# Designing a minibinder against AhpC

The target is alkyl hydroperoxide reductase subunit AhpC, a peroxiredoxin from Gammaproteobacteria.

Target sequence: MNGIGRTFLLAFLSLSVSFSVYAGKLDTPLPAPEFSQTDADSWFNSPPLSLKALRGKVVMLDFWTFDCWNCYRSFPWMHELEQTLADEAFTVIGVHTPEFPHERVRANVKAKIDEFELHHPVMMDNNFTYWQMMGNKYWPTFYLIDKQGRVRSIYIGETHAGSTQARAIEKDIRELLRE

Starting binder: NSLSSSESKKELRKLYQILFQQYLQLQEQKDQIMKQVKDEELRKEIKEIFKEYQKAFVEALEEVAELLENQ

Backbone model:
């Protein structure tokens, strides 16, 4: 098949691409958008952060909401991960994107952050702005962002210490830490 | 018809969302095609073609990110 035939085939396939959800390692690092909230009232456990200021660190984003069972059942693993990597150039950033109206209320989110003993920074995403920019569809979803602020992998769903997904995430973080 | 800085930021964020999602869809489609193609030389050529499309999306996302920083 000559170059013209290859170009036509790919153009045809691109036109037939439907919306889908992707999870796994990306072929090419994809620039992560900056955090969408810059006011202090939208952040917990830190002043407002930017990904630009986080260059040099591996970042795991956690999209969650506080009445999500799969989200809070993942927190024991996340606490273990944060303890294990406490001396590394690594941080977790929570993105709280609400499912229900009561999850939009700042005081409720704060109470749950305290209840779940979450000490990493959390950004409120009440309008779904950051959720939409990241193409997210599920709670929880974990995005691994490299030291240059680029998305490298996406993991969907409840994660437990010692699980296949936990080991994959941990392996990826350690590889990104060595780059 | 000029847009405010806030409205420009919203439109750029929508563009970012579209490009990000289209990249993810392109990668899924490539993976599905690669499951069906067995000839190693054809597989290599298909990967190079998709690499060029993926590069274009990354460059576009980088440009939109720079525009968002300037808002």
């Amino acid at each position: 098949m000559n170059g013209i035939g290859r170009t036509f085939l790919l153009a045809f396939l691109s036109l037939s691409v439907s919306f889908s959800v992707y999870a796994g390692k990306l072929d090419t690092p994809l620039p992560a958008p900056e955090f969408s909230q810059t006011d202090a009232d939208s952040w917990f456990n830190s002043p407002p952060l930017s990904l630009k200021a986080l260059r040099g660190k591996v970042v795991m984003l956690d999209f969650w909401t506080f009445d999500c069972w799969n989200c809070y059942r993942s927190f024991p693993w996340m606490h273990e991960l944060e303890q294990t990597l406490a001396d590394e150039a690594f941080t977790v950033i929570g993105v709280h994107t609400p499912e229900f109206p009561h999850e939009r209320v700042r005081a409720n989110v704060k109470a749950k952050i305290d209840e779940f003993e979450l000490h990493h920074p959390v950004m409120m995403d009440n309008n779904f702005t950051y959720w939409q920019m990241m193409g997210n569809k599920y709670w929880p979803t974990f995005y691994l962002i490299d030291k240059q602020g680029r998305v490298r992998s996406i993991y969907i769903g409840e994660t437990h210490a010692g699980s296949t997904q936990a080991r994959a995430i941990e392996k990826d973080i350690r590889e990104l830490l060595r780059e | 018809n000029s847009l405010s800085s806030s409205e420009s930021k919203k439109e750029l964020r929508k563009l970012y969302q579209i490009l990000f999602q289209q990249y993810l869809q392109l990668q899924e489609q490539k993976d599905q095609i690669m499951k069906q193609v067995k000839d190693e030389e054809l597989r290599k050529e298909i990967k190079e073609i998709f690499k060029e499309y993926q590069k274009a999306f990354v460059e576009a996302l980088e440009e939109v990110a720079e525009l968002l920083e300037n808002q």

All structures and outcomes here were computed, with nothing measured in a lab.

## 1. Glu28→Asp, Leu61→Lys

Binder Glu28, in helix 1, grazed target Ser20 and Tyr22, while Leu61, in helix 2, lay against target Leu30 and Pro31. Computed binding went down sharply, and both changes were dropped. Asp28 hydrogen-bonded to Ser20 and Lys61 to the Pro31 backbone, but placing a charge against a nonpolar patch probably cost more.

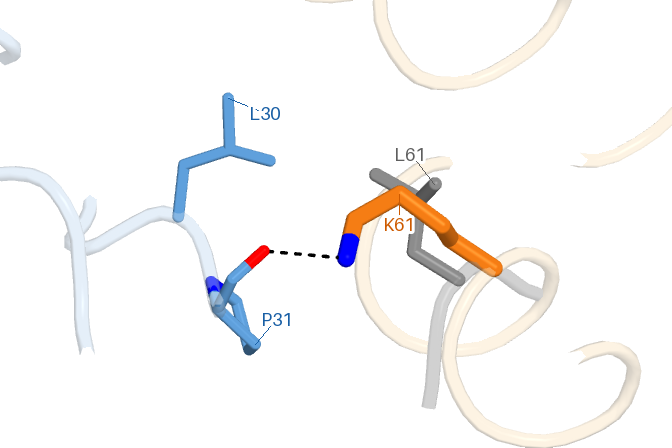
Leu61→Lys beside Leu30 and Pro31, with the old side chain gray, the new one orange and target residues blue. In every panel, a dashed line is a polar contact in that particular model; the description keeps to bonds found in a majority of the models.

## 2. Arg13→Gln, Phe57→Tyr

Arg13, in the binder's first helix, touched target Ser36, Thr129 and Met133; Phe57, in the second, had no steady contact. Predicted affinity rose, making this the parent sequence. Gln13 kept only Met133, Tyr57 stayed off the target, and binder Gln54 gained a hydrogen bond to target Thr28. These contacts do not clearly explain the gain.

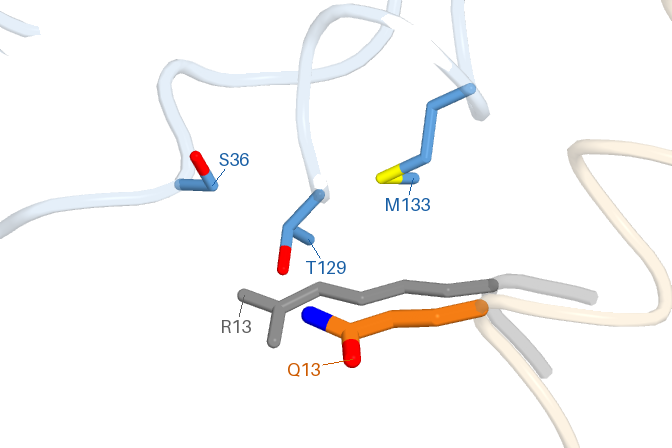
Arg13→Gln with target Ser36, Thr129 and Met133.

## 3. Gln27→Met, Phe50→Met, Leu68→Tyr

Binder Gln27, in helix 1, rested against the target's Tyr22, Leu26 and Asp27, hydrogen-bonding to Asp27's side chain and backbone. In helix 2, Phe50 touched target Leu9 and Leu13, and Leu68 brushed Met133. This candidate was far less likely to bind, by the model, and was discarded. The binder shifted, and neither Met50 nor Tyr68 held a contact. Met27 kept its packing, but losing the amide's hydrogen bonds may have loosened the hold on the loop.

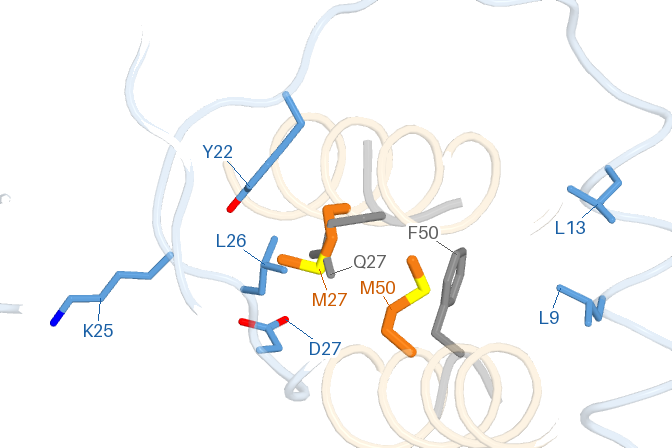
Gln27→Met and Phe50→Met near target Leu9, Leu13, Tyr22, Leu26 and Asp27.

## 4. Gln21→Thr, Gln27→Ile, Glu45→His

Besides the loop-binding Gln27, this candidate altered binder Gln21, which sat against target Gly135, and Glu45, which skimmed target Met1 and Asn2. The modelled interaction got much weaker, so the parent sequence stayed. In a shifted pose, Ile27 touched only Tyr22, Thr21 hardly reached the target and His45 had no steady partner. Missing hydrogen bonds at 27 were again a plausible cause.

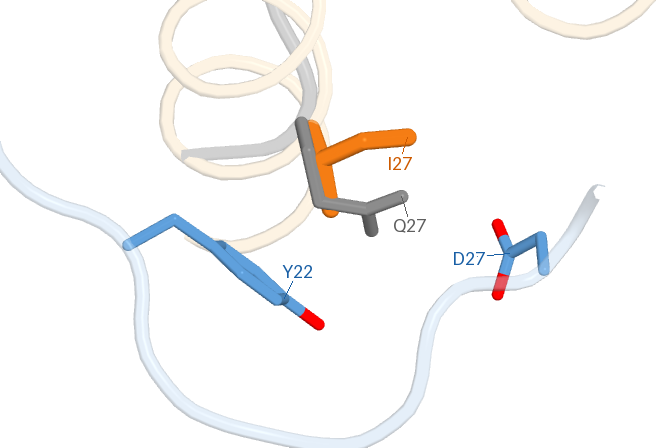
Gln27→Ile by target Tyr22 and Asp27, with the old binder laid onto the new pose.

## 5. Gln17→Leu, Gln27→Phe, Glu62→Tyr

Binder Gln17 lay on target Gln132 and Met133, Gln27 bonded to target Asp27, and Glu62 formed a salt bridge with target Arg150. The set was predicted to be very harmful and was rejected. The model could not place this binder reliably, leaving no contacts to interpret, though phenylalanine cannot make glutamine's side-chain hydrogen bonds.

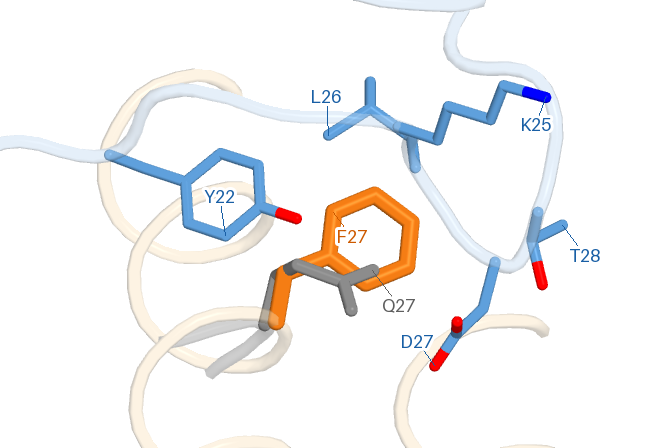
Gln27→Phe laid onto the earlier design's pose, near target Tyr22 and Lys25 through Thr28.

## 6. Phe20→Tyr, Glu45→His

Phe20, midway along binder helix 1, nestled against target Leu30, Met134 and Val151; Glu45 only brushed the target's N-terminus. Predicted affinity fell steeply, and neither change was kept. His45 touched Met1, but Tyr20 lost Val151 and binder Leu24 lost target Ile154. The added hydroxyl probably suited this greasy site poorly.

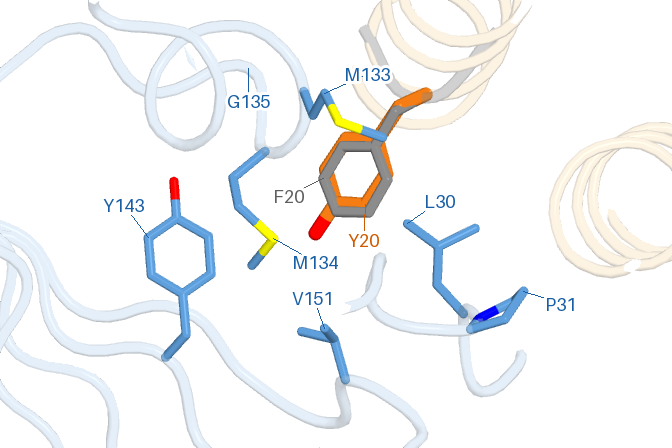
Phe20→Tyr among target residues including Leu30, Met134, Tyr143 and Val151.

## 7. Leu24→Asp, Asp31→Glu

In helix 1, binder Leu24 contacted target Tyr22 and Ile154. Asp31 hydrogen-bonded to that tyrosine, close to the like-charged target Asp27. Computed binding went far down, leaving the parent sequence in place. No trustworthy pose emerged, but the cost of burying a carboxylate at 24 is a likely explanation.

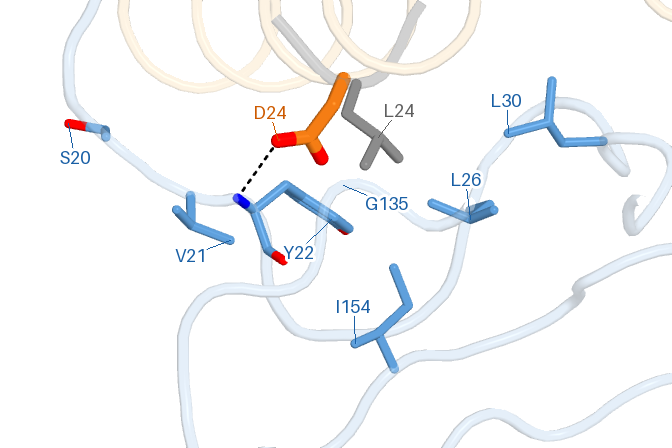
Leu24→Asp near target Tyr22, Leu26, Leu30 and Ile154.

## 8. Tyr23→Leu, Ile46→Val, Glu62→Ile

Binder Tyr23, in helix 1, spanned target Leu26, Thr28 and Leu30 and hydrogen-bonded to the Thr28 backbone. Ile46 grazed target Leu9, and Glu62 paired with Arg150. The modelled interaction got weaker, and the candidate was set aside. Leu23 retained only Leu30, Val46 still grazed Leu9, and Ile62 gave up the salt bridge. Tyrosine's reach and hydroxyl were probably missed.

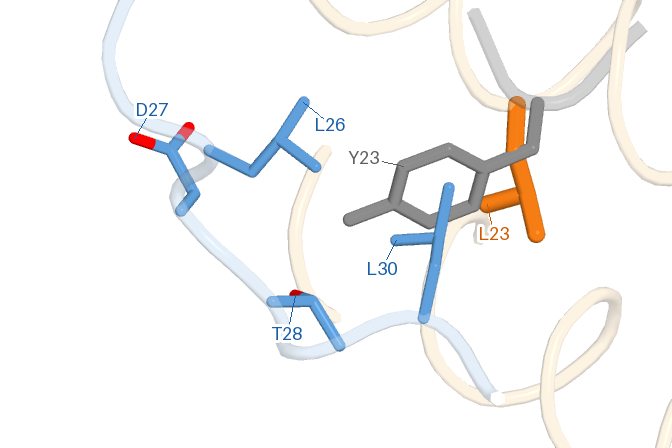
Tyr23→Leu beside target Leu26, Asp27, Thr28 and Leu30.

## 9. Leu61→His, Glu62→Asn

Of these helix 2 neighbors, Leu61 covered target Leu30 and Pro31, and Glu62 bridged to target Arg150. The model made this pair much less likely to bind, so it was not adopted. His61 kept both contacts, while Asn62 traded Arg150 for Pro31. As with lysine, the more polar residue at 61 may have matched the patch badly.

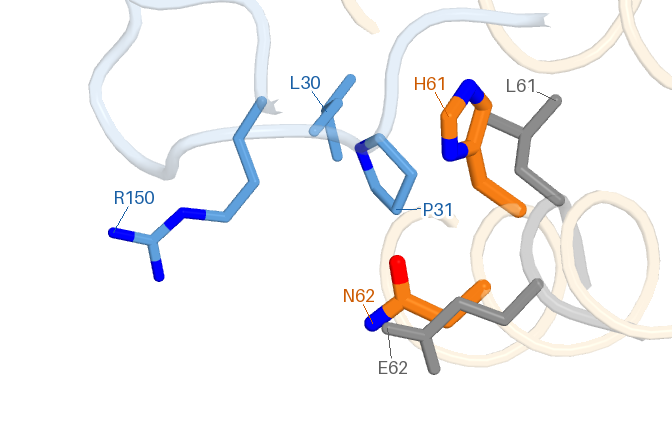
Leu61→His and Glu62→Asn with target Leu30, Pro31 and Arg150.

## 10. Phe20→Trp, Tyr53→Lys

Binder Phe20 occupied the target's Leu30, Met134 and Val151 site, and Tyr53, in helix 2, leaned on target Leu10. Predicted affinity fell, and the parent sequence stood. Trp20 added contacts with Pro31 through Pro33 and a hydrogen bond to the Met134 backbone. However, Lys53 left Leu10, and binder Ile49 and Phe50 lost their contacts with the same target helix, which may have outweighed any benefit.

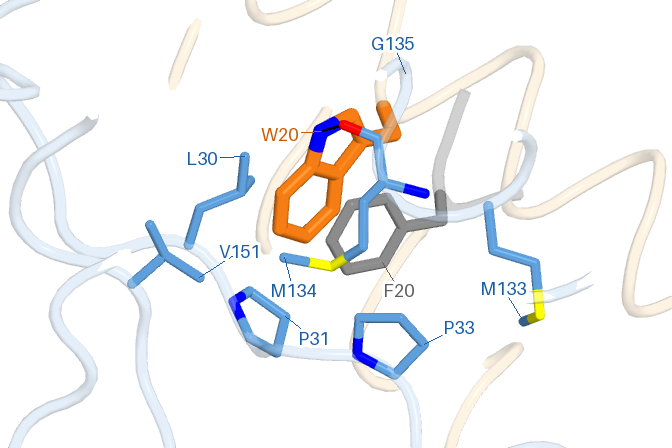
Phe20→Trp among target Leu30, Pro31, Pro33, Met134 and Val151.

## 11. Gln17→Val, Gln21→Tyr

One helical turn apart, binder Gln17 touched target Gln132 and Met133, and Gln21 touched Gly135. These changes were predicted to be strongly harmful and were abandoned. Both new residues kept the same partners, so the cause is unclear, although binder Tyr23 and Gln54 lost interactions with target Thr28.

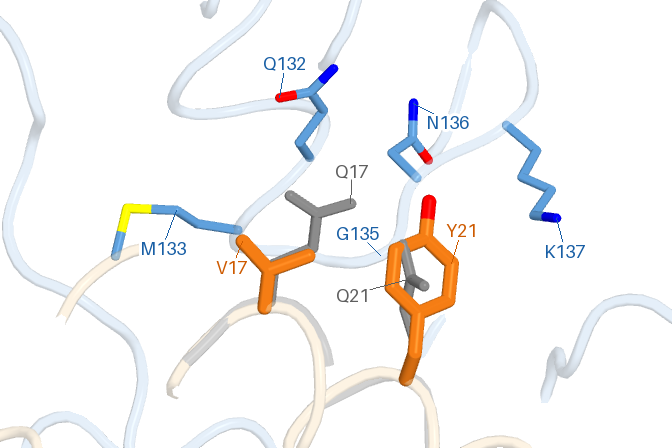
Gln17→Val and Gln21→Tyr near target Gln132, Met133 and Gly135.

## 12. Leu26→Tyr, Asp31→Leu

On binder helix 1, Leu26 met target Leu13, and Asp31 hydrogen-bonded to target Tyr22. Computed binding dropped a long way, and both were discarded. Each replacement made only glancing contact. Binder Tyr23 lost its bond to the Thr28 backbone and Gln27 its bond to the Asp27 side chain, suggesting a disrupted grip on the loop despite new hydrogen bonds nearby.

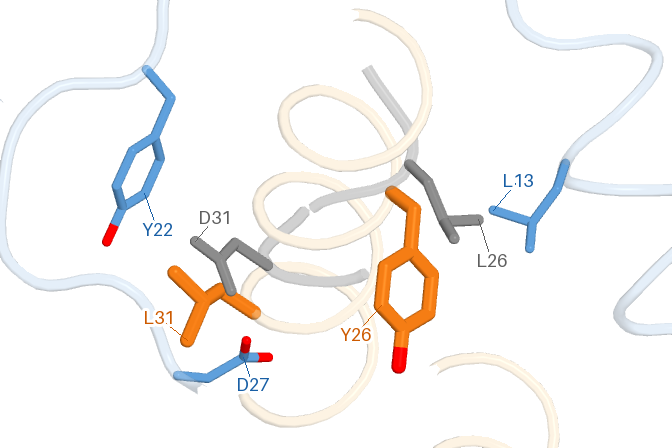
Leu26→Tyr and Asp31→Leu with target Leu13, Tyr22 and Asp27.

## 13. Glu59→Asp, Ala65→Val

Neither Glu59 nor Ala65, both in binder helix 2, contacted the target consistently. The modelled interaction got stronger, and this became the parent sequence. Asp59 remained unengaged, but Val65 reached target Pro31, plausibly extending the nonpolar cover provided by Leu61. Binder Gln27 also gained hydrogen bonds to target Tyr22 and the Lys25 backbone.

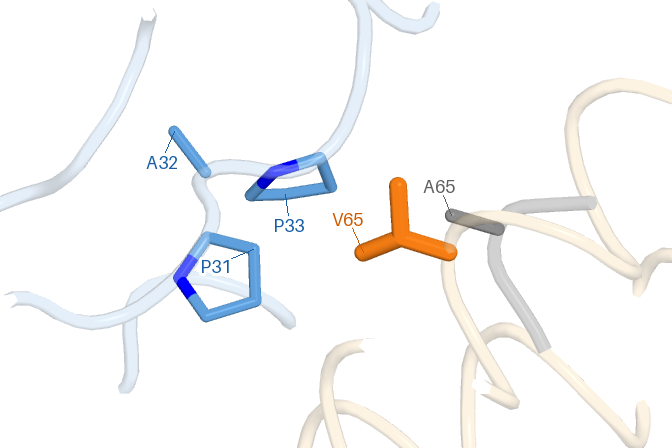
Ala65→Val beside target Pro31, Ala32 and Pro33.

## 14. Leu24→Phe, Ile33→Trp

Binder Leu24 sat against target Tyr22 and Ile154, and Ile33, later in helix 1, against target Leu13. The candidate was less likely to bind, by the model, and was not kept. Phe24 added Leu26 to its contacts, whereas Trp33 left Leu13 and only brushed Phe12. Either ring may have been too bulky.

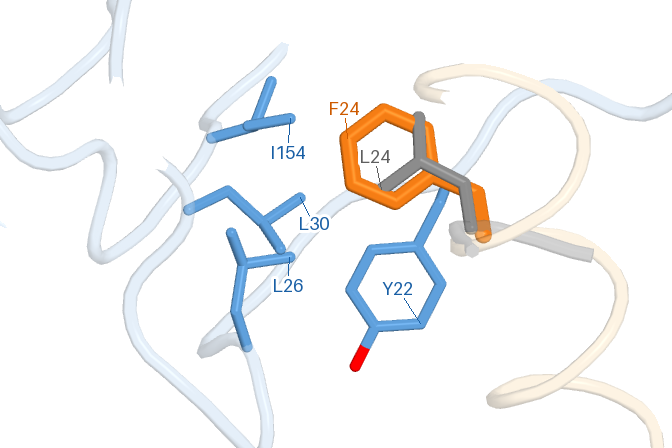
Leu24→Phe among target Tyr22, Leu26, Leu30 and Ile154.

## 15. Gln21→Leu, Phe50→Trp, Val58→Ala

Binder Gln21 touched target Gly135, Phe50 touched Leu13, and Val58 skimmed the loop from Thr28 to Pro31. Predicted affinity rose, and all three were carried forward, even though binder Glu62 lost its salt bridge. Leu21 stayed on Gly135, while Trp50 exchanged Leu13 for a hydrogen bond to target Asp27. The smaller Ala58 may have let the loop settle closer, but individual contributions cannot be separated.

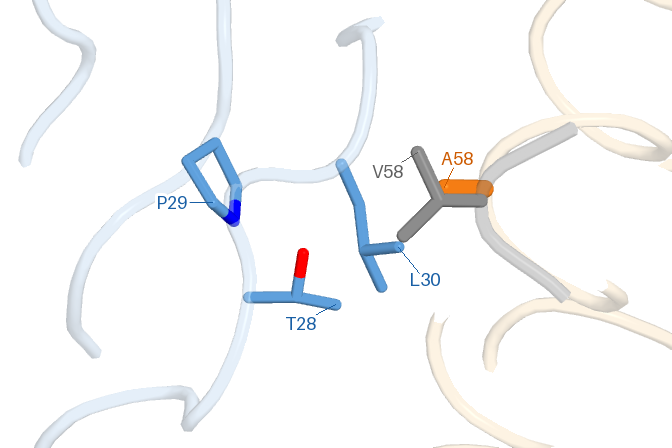
Val58→Ala beside target Thr28, Pro29 and Leu30.

## What the predictions favor

The best design combined candidates 2, 13 and 15. Its modelled interface was confident, and its predicted binding was far stronger than at the start.

Final binder: NSLSSSESKKELQKLYQILFLQYLQLQEQKDQIMKQVKDEELRKEIKEIWKEYQKAYADALEEVVELLENQ

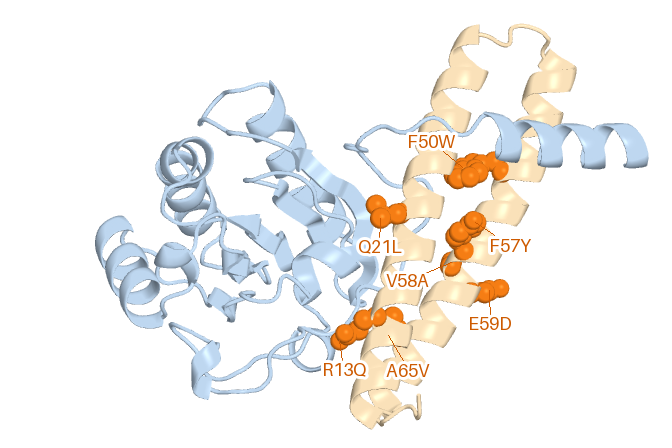
The final complex, with the target pale blue, the binder pale orange and side chains differing from the start as orange spheres.

Changes always came in groups, so each preference is an inference. The predictions favored nonpolar binder residues over the target's greasy surface: Phe20 against Leu30, Met134 and Val151, Leu24 against Tyr22 and Ile154, and Leu61 and Val65 over Pro31.

The target loop around Asp27 and Thr28 appeared to want hydrogen-bonding partners, supplied by binder Gln27, Tyr23 and Trp50, with Lys30 adding a salt bridge. At the edges, binder Tyr16 and Gln17 held target Met133, while Ile49 and Tyr53 held the target's N-terminal helix.

The predictions argued against hydrophobic replacements for Gln27, polar or charged groups at binder positions 24 and 61, a hydroxyl on Phe20, and swapping Tyr23 or Tyr53 for nonaromatic residues. Larger rings that added contacts at 20 and 24 were not enough to raise computed binding in the candidates that carried them.